# Mutating a nanobody against a bacterial thioesterase-like protein

The target is a bacterial fluoroacetyl-CoA-specific thioesterase-like domain-containing protein.

Target sequence: MEFDIKTGVQGHETRMVEKKDTAKHFGSGLAEVYATPSMVALMEYTAFKSVEAYLPEGFSTVGIQINVQHKKASLPGSIISCISEVRKVDGKKIHFQITANDEQGEIGTAEHVRYIINSDDFMNKLSHKK

Starting nanobody, numbered sequentially: EVQLVESGGGVVQPGGSLRLSCAASGFISNDYYMYWYRQAAGIERELIASIADNGKTYYVDSVKGRFTISRDNSENTMYLQMNSLRAEDTGLYYCARMEVYPGPPRYAYIYWGQGTLVTVSS

In silico complex, binder last:
Amino acid sequence: MEFDIKTGVQGHETRMVEKKDTAKHFGSGLAEVYATPSMVALMEYTAFKSVEAYLPEGFSTVGIQINVQHKKASLPGSIISCISEVRKVDGKKIHFQITANDEQGEIGTAEHVRYIINSDDFMNKLSHKK
Amino acid sequence: EVQLVESGGGVVQPGGSLRLSCAASGFISNDYYMYWYRQAAGIERELIASIADNGKTYYVDSVKGRFTISRDNSENTMYLQMNSLRAEDTGLYYCARMEVYPGPPRYAYIYWGQGTLVTVSS
């Protein structure tokens, strides 16, 4: 089965930073700033969502790699704008470049790889593994 | 393109109230976020309140309980009701608006107003 995902496909998602999304709340730091894990979750969601409409029913993607730089802090109340772009498609692997911004500039970047799966088949293999 | 015009600033005594408005015009959507920032002399601009498209709000601790952000989608206008004003509230108040446009793919632009001056002094 061939998938109609092209280099240049983009995703855009936005998210308000809530106190629960901060390093202080996660326990990953003491500062009340947007946590790196929260940014990573948004980055993955953005990439995931950007290609879902191009896949046949029953198919989706799972993340298999992400390499992240978190360059600037954002406070609760900031809105994060996240943009993904498909840079390469290699069989079932989709390679993304991802950039996150707040209202004052770029806060992070990532290189991300997602793998195309049949959802039922993927879950069945996991349920019967052993 | 979106243009933002703030209004409602002025001179007020401590304990007083002001209502700021931020009117948006141009290529606007129903999927947006809005912010109030303030800048006191010699200090970096600070976020003081924001409101998401679903109506969720955020306030910095120094204004919580005194300031209320709201919006009127029919007028494309955001408001900041400022009560119990203090001298430290003096500054230039900016609105900002992130418009989120439908795709494909979805994309966002951030627009800033020019600011309205609030002076709290006796």

All structures and binding changes here are computed predictions, not laboratory measurements.

## Round 1: Tyr107→Pro

Q: True or false: Tyr107→Pro strengthens binding to the target.

A: False; predicted binding gets weaker. The binder's Tyr107, in CDR3, has no consistent target contact, yet with proline the nanobody cannot be placed reliably. Contacts don't explain this, though proline may distort the loop.

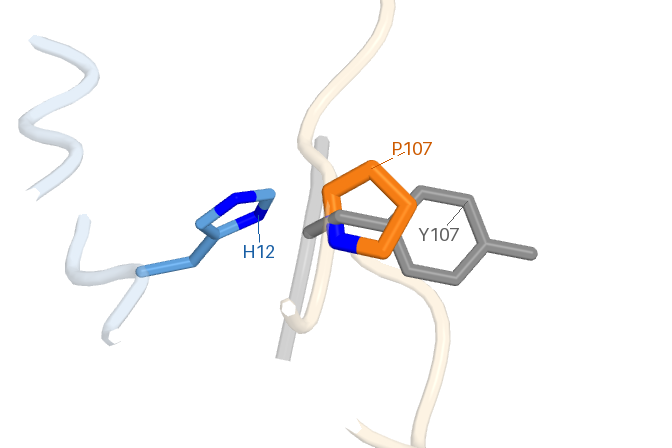
Tyr107→Pro overlaid on the baseline pose near target His12, with the old side chain gray, the new one orange and the target blue. Each close-up shows one of several predicted models, with close polar atoms joined by dashes; the text goes by what most predictions agree on, which may be fewer bonds.

## Round 2: Val100→Tyr

Q: Does Val100→Tyr disrupt the binder's association with the target?

A: Yes, modelled association is severely disrupted. This CDR3 valine has no stable contact to lose, but the mutant finds no convincing binding position. Perhaps the larger ring doesn't fit.

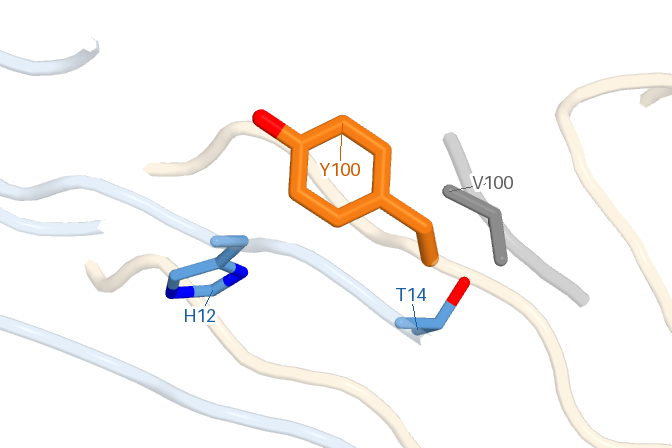
Val100→Tyr overlaid on the baseline pose, with target His12 and Thr14.

## Round 3: Lys56→Arg/Tyr58→Thr

Q: Could you tell me whether Lys56→Arg/Tyr58→Thr improves affinity?

A: No, predicted affinity drops sharply. In the baseline's CDR2, Lys56 forms a salt bridge with target Glu18, while Tyr58 rests on target Pro76 and Gly77. The double mutant has no dependable pose, and this round alone cannot apportion blame.

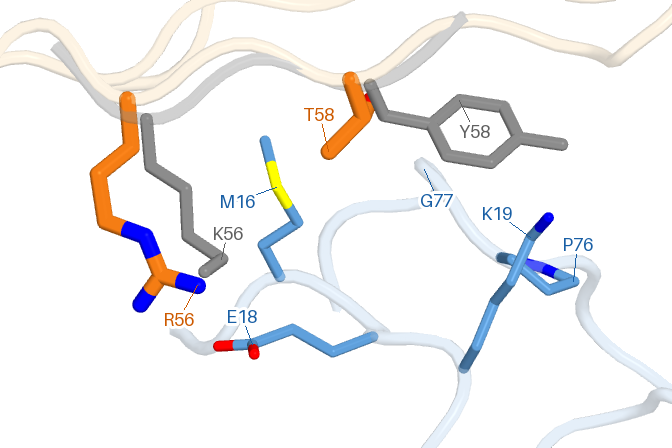
Lys56→Arg/Tyr58→Thr overlaid on the baseline pose, with target Glu18, Pro76 and Gly77.

## Round 4: Tyr35→Lys

Q: In what direction, if any, would Tyr35→Lys move binding?

A: Steeply downward, by prediction. Tyr35 in CDR1 lies against target Ile79 and Glu103, and with lysine the binder's placement becomes uncertain. Lysine could in principle pair with the glutamate, but probably cannot replace the ring's broad packing surface.

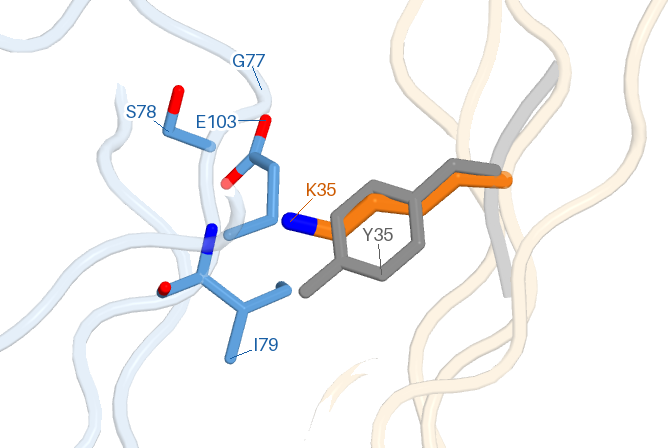
Tyr35→Lys overlaid on the baseline pose, with target Ile79 and Glu103.

## Round 5: Tyr35→Asn

Q: Is Tyr35→Asn harmful or helpful?

A: Very harmful, the model suggests. Again, no trustworthy complex emerges. Asparagine is short and polar, so it likely cannot cover the target's hydrophobic Ile79 as tyrosine does.

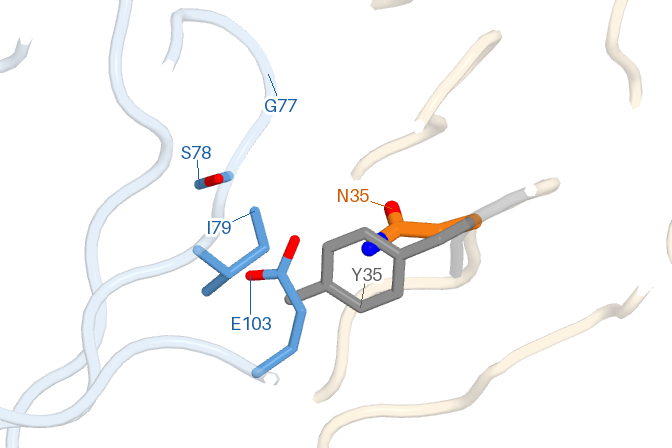
Tyr35→Asn overlaid on the baseline pose, with target Ile79 and Glu103.

## Round 6: Tyr58→Val

Q: True or false: Tyr58→Val strengthens binding.

A: False; computed binding gets much weaker. The mutant has no well-defined pose to inspect. The target's Pro76 and Gly77 offer the sort of surface a flat ring can lie on, and a short, branched valine may cover too little of it.

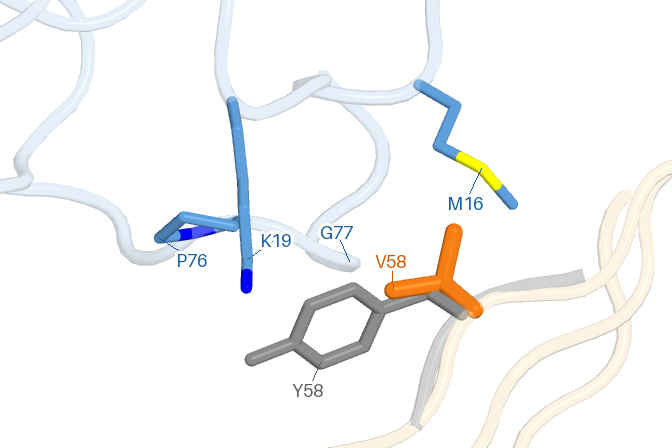
Tyr58→Val overlaid on the baseline pose, with target Pro76 and Gly77.

## Round 7: Pro102→Leu/Ile110→Thr

Q: Does Pro102→Leu/Ile110→Thr disrupt association?

A: No, predicted association is strongly promoted, and this variant replaces the starting design as the baseline. In CDR3, Leu102 reaches target His12, whereas proline had no lasting contact. Thr110 keeps isoleucine's packing against target Glu103 and adds a hydrogen bond to its backbone. The binder's Arg106 also shifts from target His12 to Gln10.

Both the added nonpolar surface and the new hydroxyl could help, but they arrive together, so neither earns the credit alone.

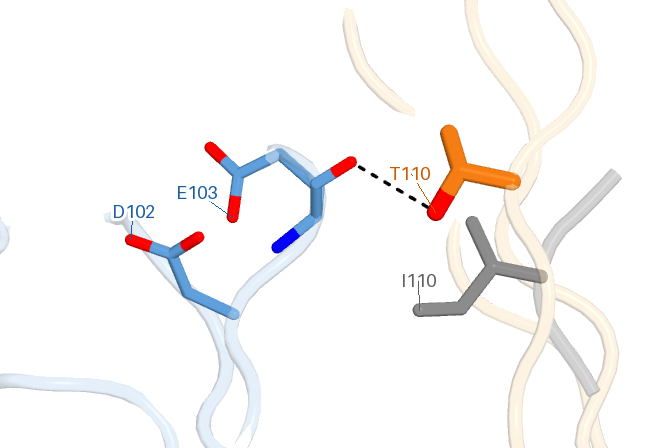
Ile110→Thr with target Asp102 and Glu103.

## Round 8: Ser50→Gln

Q: Can you say whether Ser50→Gln improves affinity?

A: No, expected affinity falls a long way. Ser50 in CDR2 hydrogen-bonds to the backbone of target Gly77, and the mutant cannot be positioned with confidence. Glutamine can form hydrogen bonds too, but is probably too long for so close an approach.

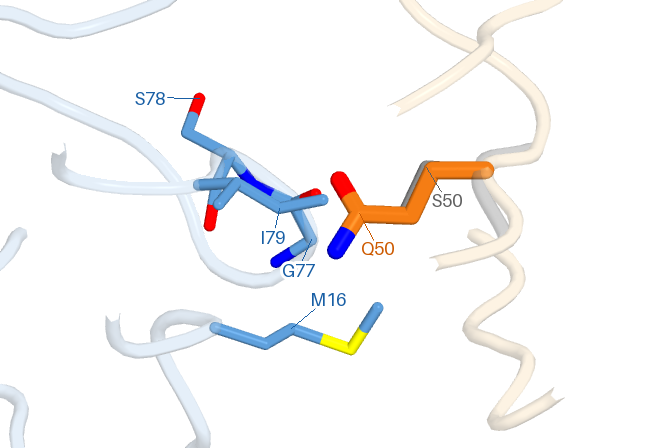
Ser50→Gln overlaid on the baseline pose, with target Gly77, Ser78 and Ile79.

## Round 9: Lys56→Arg

Q: Which way, if any, would Lys56→Arg move binding?

A: Neither way; modelled binding stays about put, and the baseline keeps lysine. Both side chains lean on target Met16 and Glu18 and form a salt bridge with the latter, so either positive charge seems to serve. That points to Tyr58→Thr as the problem in round 3, although the baseline has since changed.

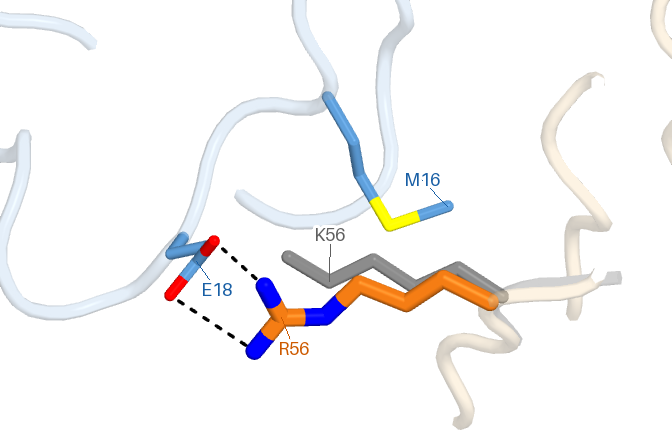
Lys56→Arg with target Met16 and Glu18.

## Round 10: Arg106→Leu

Q: Is Arg106→Leu harmful or helpful?

A: Neither, according to the prediction, so arginine stays. Leucine preserves this CDR3 position's contact with target Gln10 and also reaches target Ile83. The charge appears dispensable, and the extra hydrophobic contact brings no evident benefit.

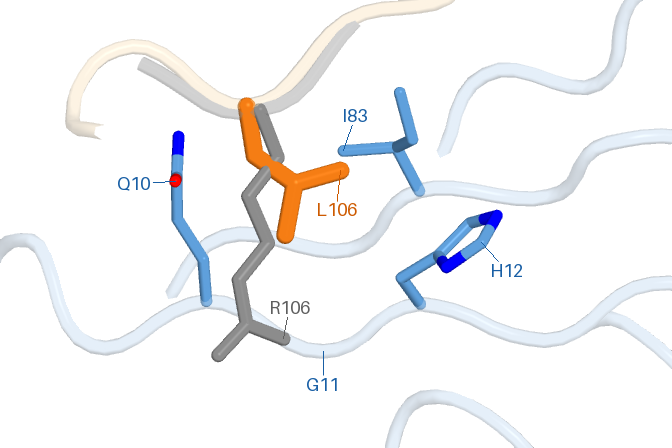
Arg106→Leu with target Gln10, His12 and Ile83.

## Round 11: Tyr58→Leu

Q: Would you tell me whether Tyr58→Leu improves affinity?

A: No, computed affinity drops. In this baseline, Tyr58 covers target Met16, Pro76 and Gly77. Leucine touches them all, plus target Glu18, so lost partners don't explain the decline. A flat ring may simply fit better.

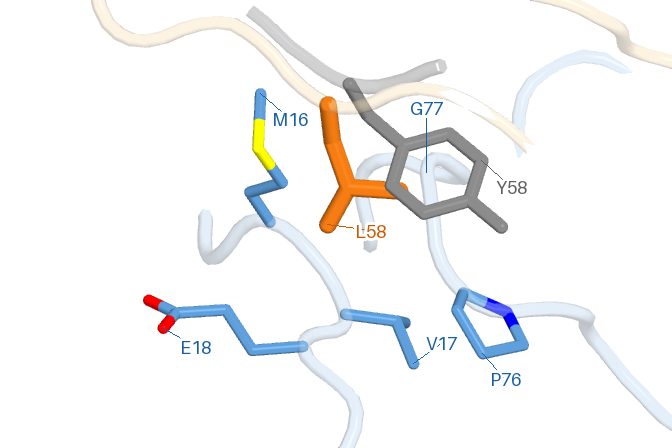
Tyr58→Leu with target Met16, Glu18, Pro76 and Gly77.

## Round 12: Lys56→Arg/Thr57→Lys

Q: True or false: Lys56→Arg/Thr57→Lys strengthens binding.

A: False; predicted binding is essentially unchanged, and neither mutation is kept. Arg56 again preserves the packing on target Met16 and the salt bridge to target Glu18. Its CDR2 neighbor at 57 only grazes that methionine as either threonine or lysine, which may explain the tolerance.

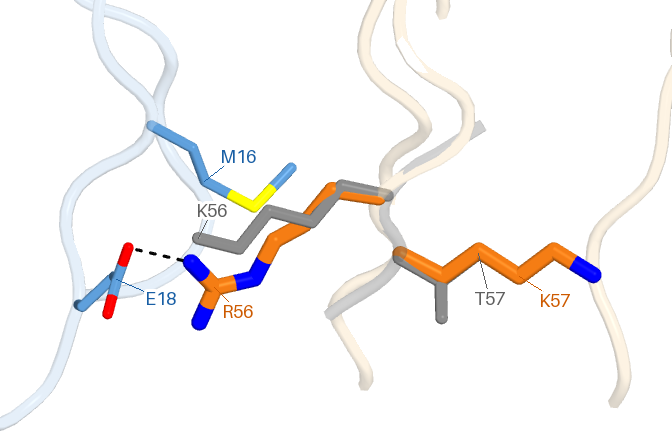
Lys56→Arg/Thr57→Lys with target Met16 and Glu18.

## Round 13: Ile51→Leu/Tyr58→Val

Q: Does Ile51→Leu/Tyr58→Val disrupt association?

A: Yes, severely, in the model. CDR2 position 51 just brushes target Ile79 before and after. Val58 retains target Met16 and Gly77 but loses Pro76, and the binder's Arg106 slips off target Gln10. Round 6 makes valine the likelier cause, though Leu51 is not tested alone.

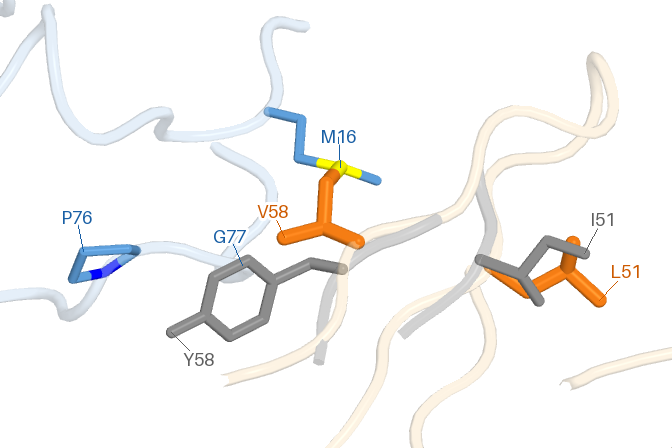
Ile51→Leu/Tyr58→Val with target Met16, Pro76 and Gly77.

## Round 14: Tyr35→Asn

Q: In what direction, if any, would Tyr35→Asn move binding from the current baseline?

A: Downward, the prediction says. Asn35 stays against target Glu103 and hydrogen-bonds to it, but gives up target Ile79. Elsewhere, binder Ser50 settles against target Gly77, while binder Tyr37 loses its hydrogen bond to target Gln104 and binder Lys56 leaves target Met16. The new polar bond apparently cannot make up for the ring and these neighboring contacts.

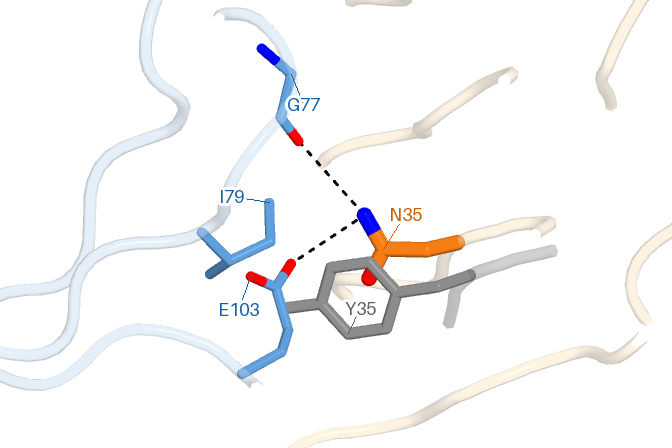
Tyr35→Asn with target Gly77, Ile79 and Glu103.

## Round 15: Ala52→Met

Q: Is Ala52→Met harmful or helpful?

A: Helpful, by prediction, and it joins the baseline. Ala52 in CDR2 scarcely reaches target Met16 and Ile79, whereas methionine packs against both. Its long, flexible, nonpolar side chain plausibly fills space that alanine leaves over this hydrophobic patch.

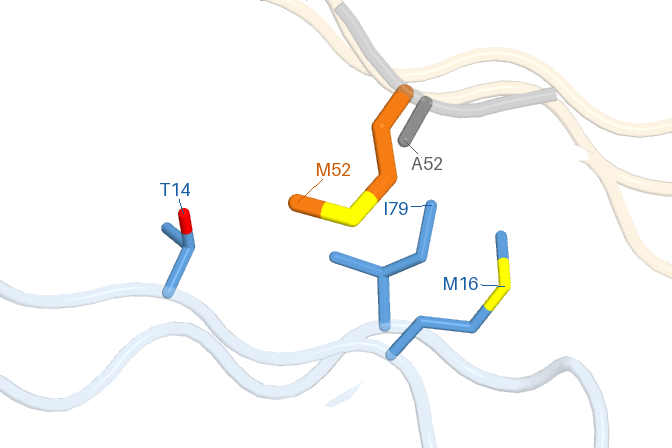
Ala52→Met with target Thr14, Met16 and Ile79.

## Round 16: Arg106→Pro

Q: True or false: Arg106→Pro strengthens binding.

A: True, predicted binding improves, and proline is kept. In the preceding baseline, Arg106 hydrogen-bonds to target Gln10 and lies against both it and Ile83. Proline makes no persistent contact, but other CDR3 residues gain some: Met98 meets target Glu103, Leu102 meets target Ile83, and the Gly103 backbone hydrogen-bonds to target Gln10. Since leucine at 106 makes little difference in round 10, the benefit may come from proline shaping the loop rather than from removing the charge.

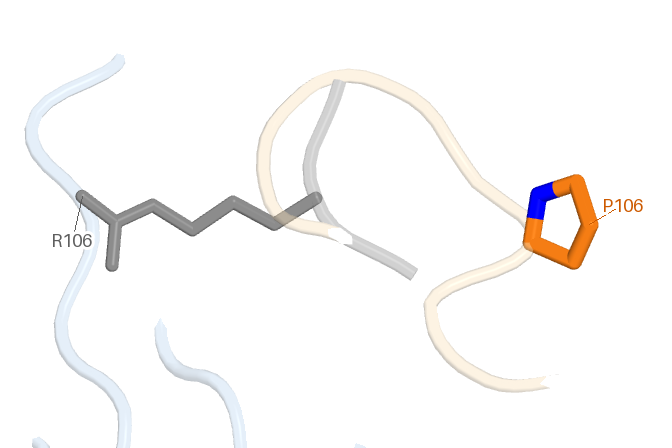
Arg106→Pro, with the previous binder overlaid on the new pose and no target residue close enough to draw.

## The final design and what the target wants

The best design in the series carries Ala52→Met/Pro102→Leu/Arg106→Pro/Ile110→Thr. It is predicted to bind far better than the start, with a confidently modelled interface.

Final sequence: EVQLVESGGGVVQPGGSLRLSCAASGFISNDYYMYWYRQAAGIERELIASIMDNGKTYYVDSVKGRFTISRDNSENTMYLQMNSLRAEDTGLYYCARMEVYLGPPPYAYTYWGQGTLVTVSS

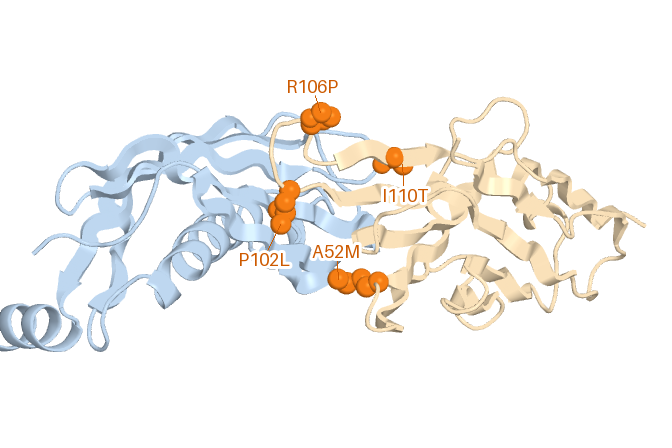
The final complex, with the target pale blue, the binder pale orange and side chains that differ from the start as orange spheres.

The predictions favor aromatic and hydrophobic cover for the target's Met16, Pro76, Gly77 and Ile79. That means tyrosines at binder positions 35 and 58, which outrank every replacement tried, and a long nonpolar side chain such as methionine at 52.

Around that patch, they favor well-fitted polar partners: a small serine at 50 for the target's Gly77 backbone, and lysine or arginine at 56 for target Glu18. The model also shows hydrogen bonds from binder Tyr33 to target Thr14 and from framework Tyr37 to target Glu103 and Gln104, plus a salt bridge from framework Asp61 to target Lys19, though no mutation tests these.

In CDR3, the preference is for Leu102 and Thr110 together, with proline at 106. Val100 and Tyr107 are worth keeping: in the final model, the valine touches target His12, while the tyrosine rests on target Ile83 and Thr99 and hydrogen-bonds to Glu85.

The predictions argue against removing the rings at 35 and 58, adding bulk at 50 or 100, and putting proline at 107.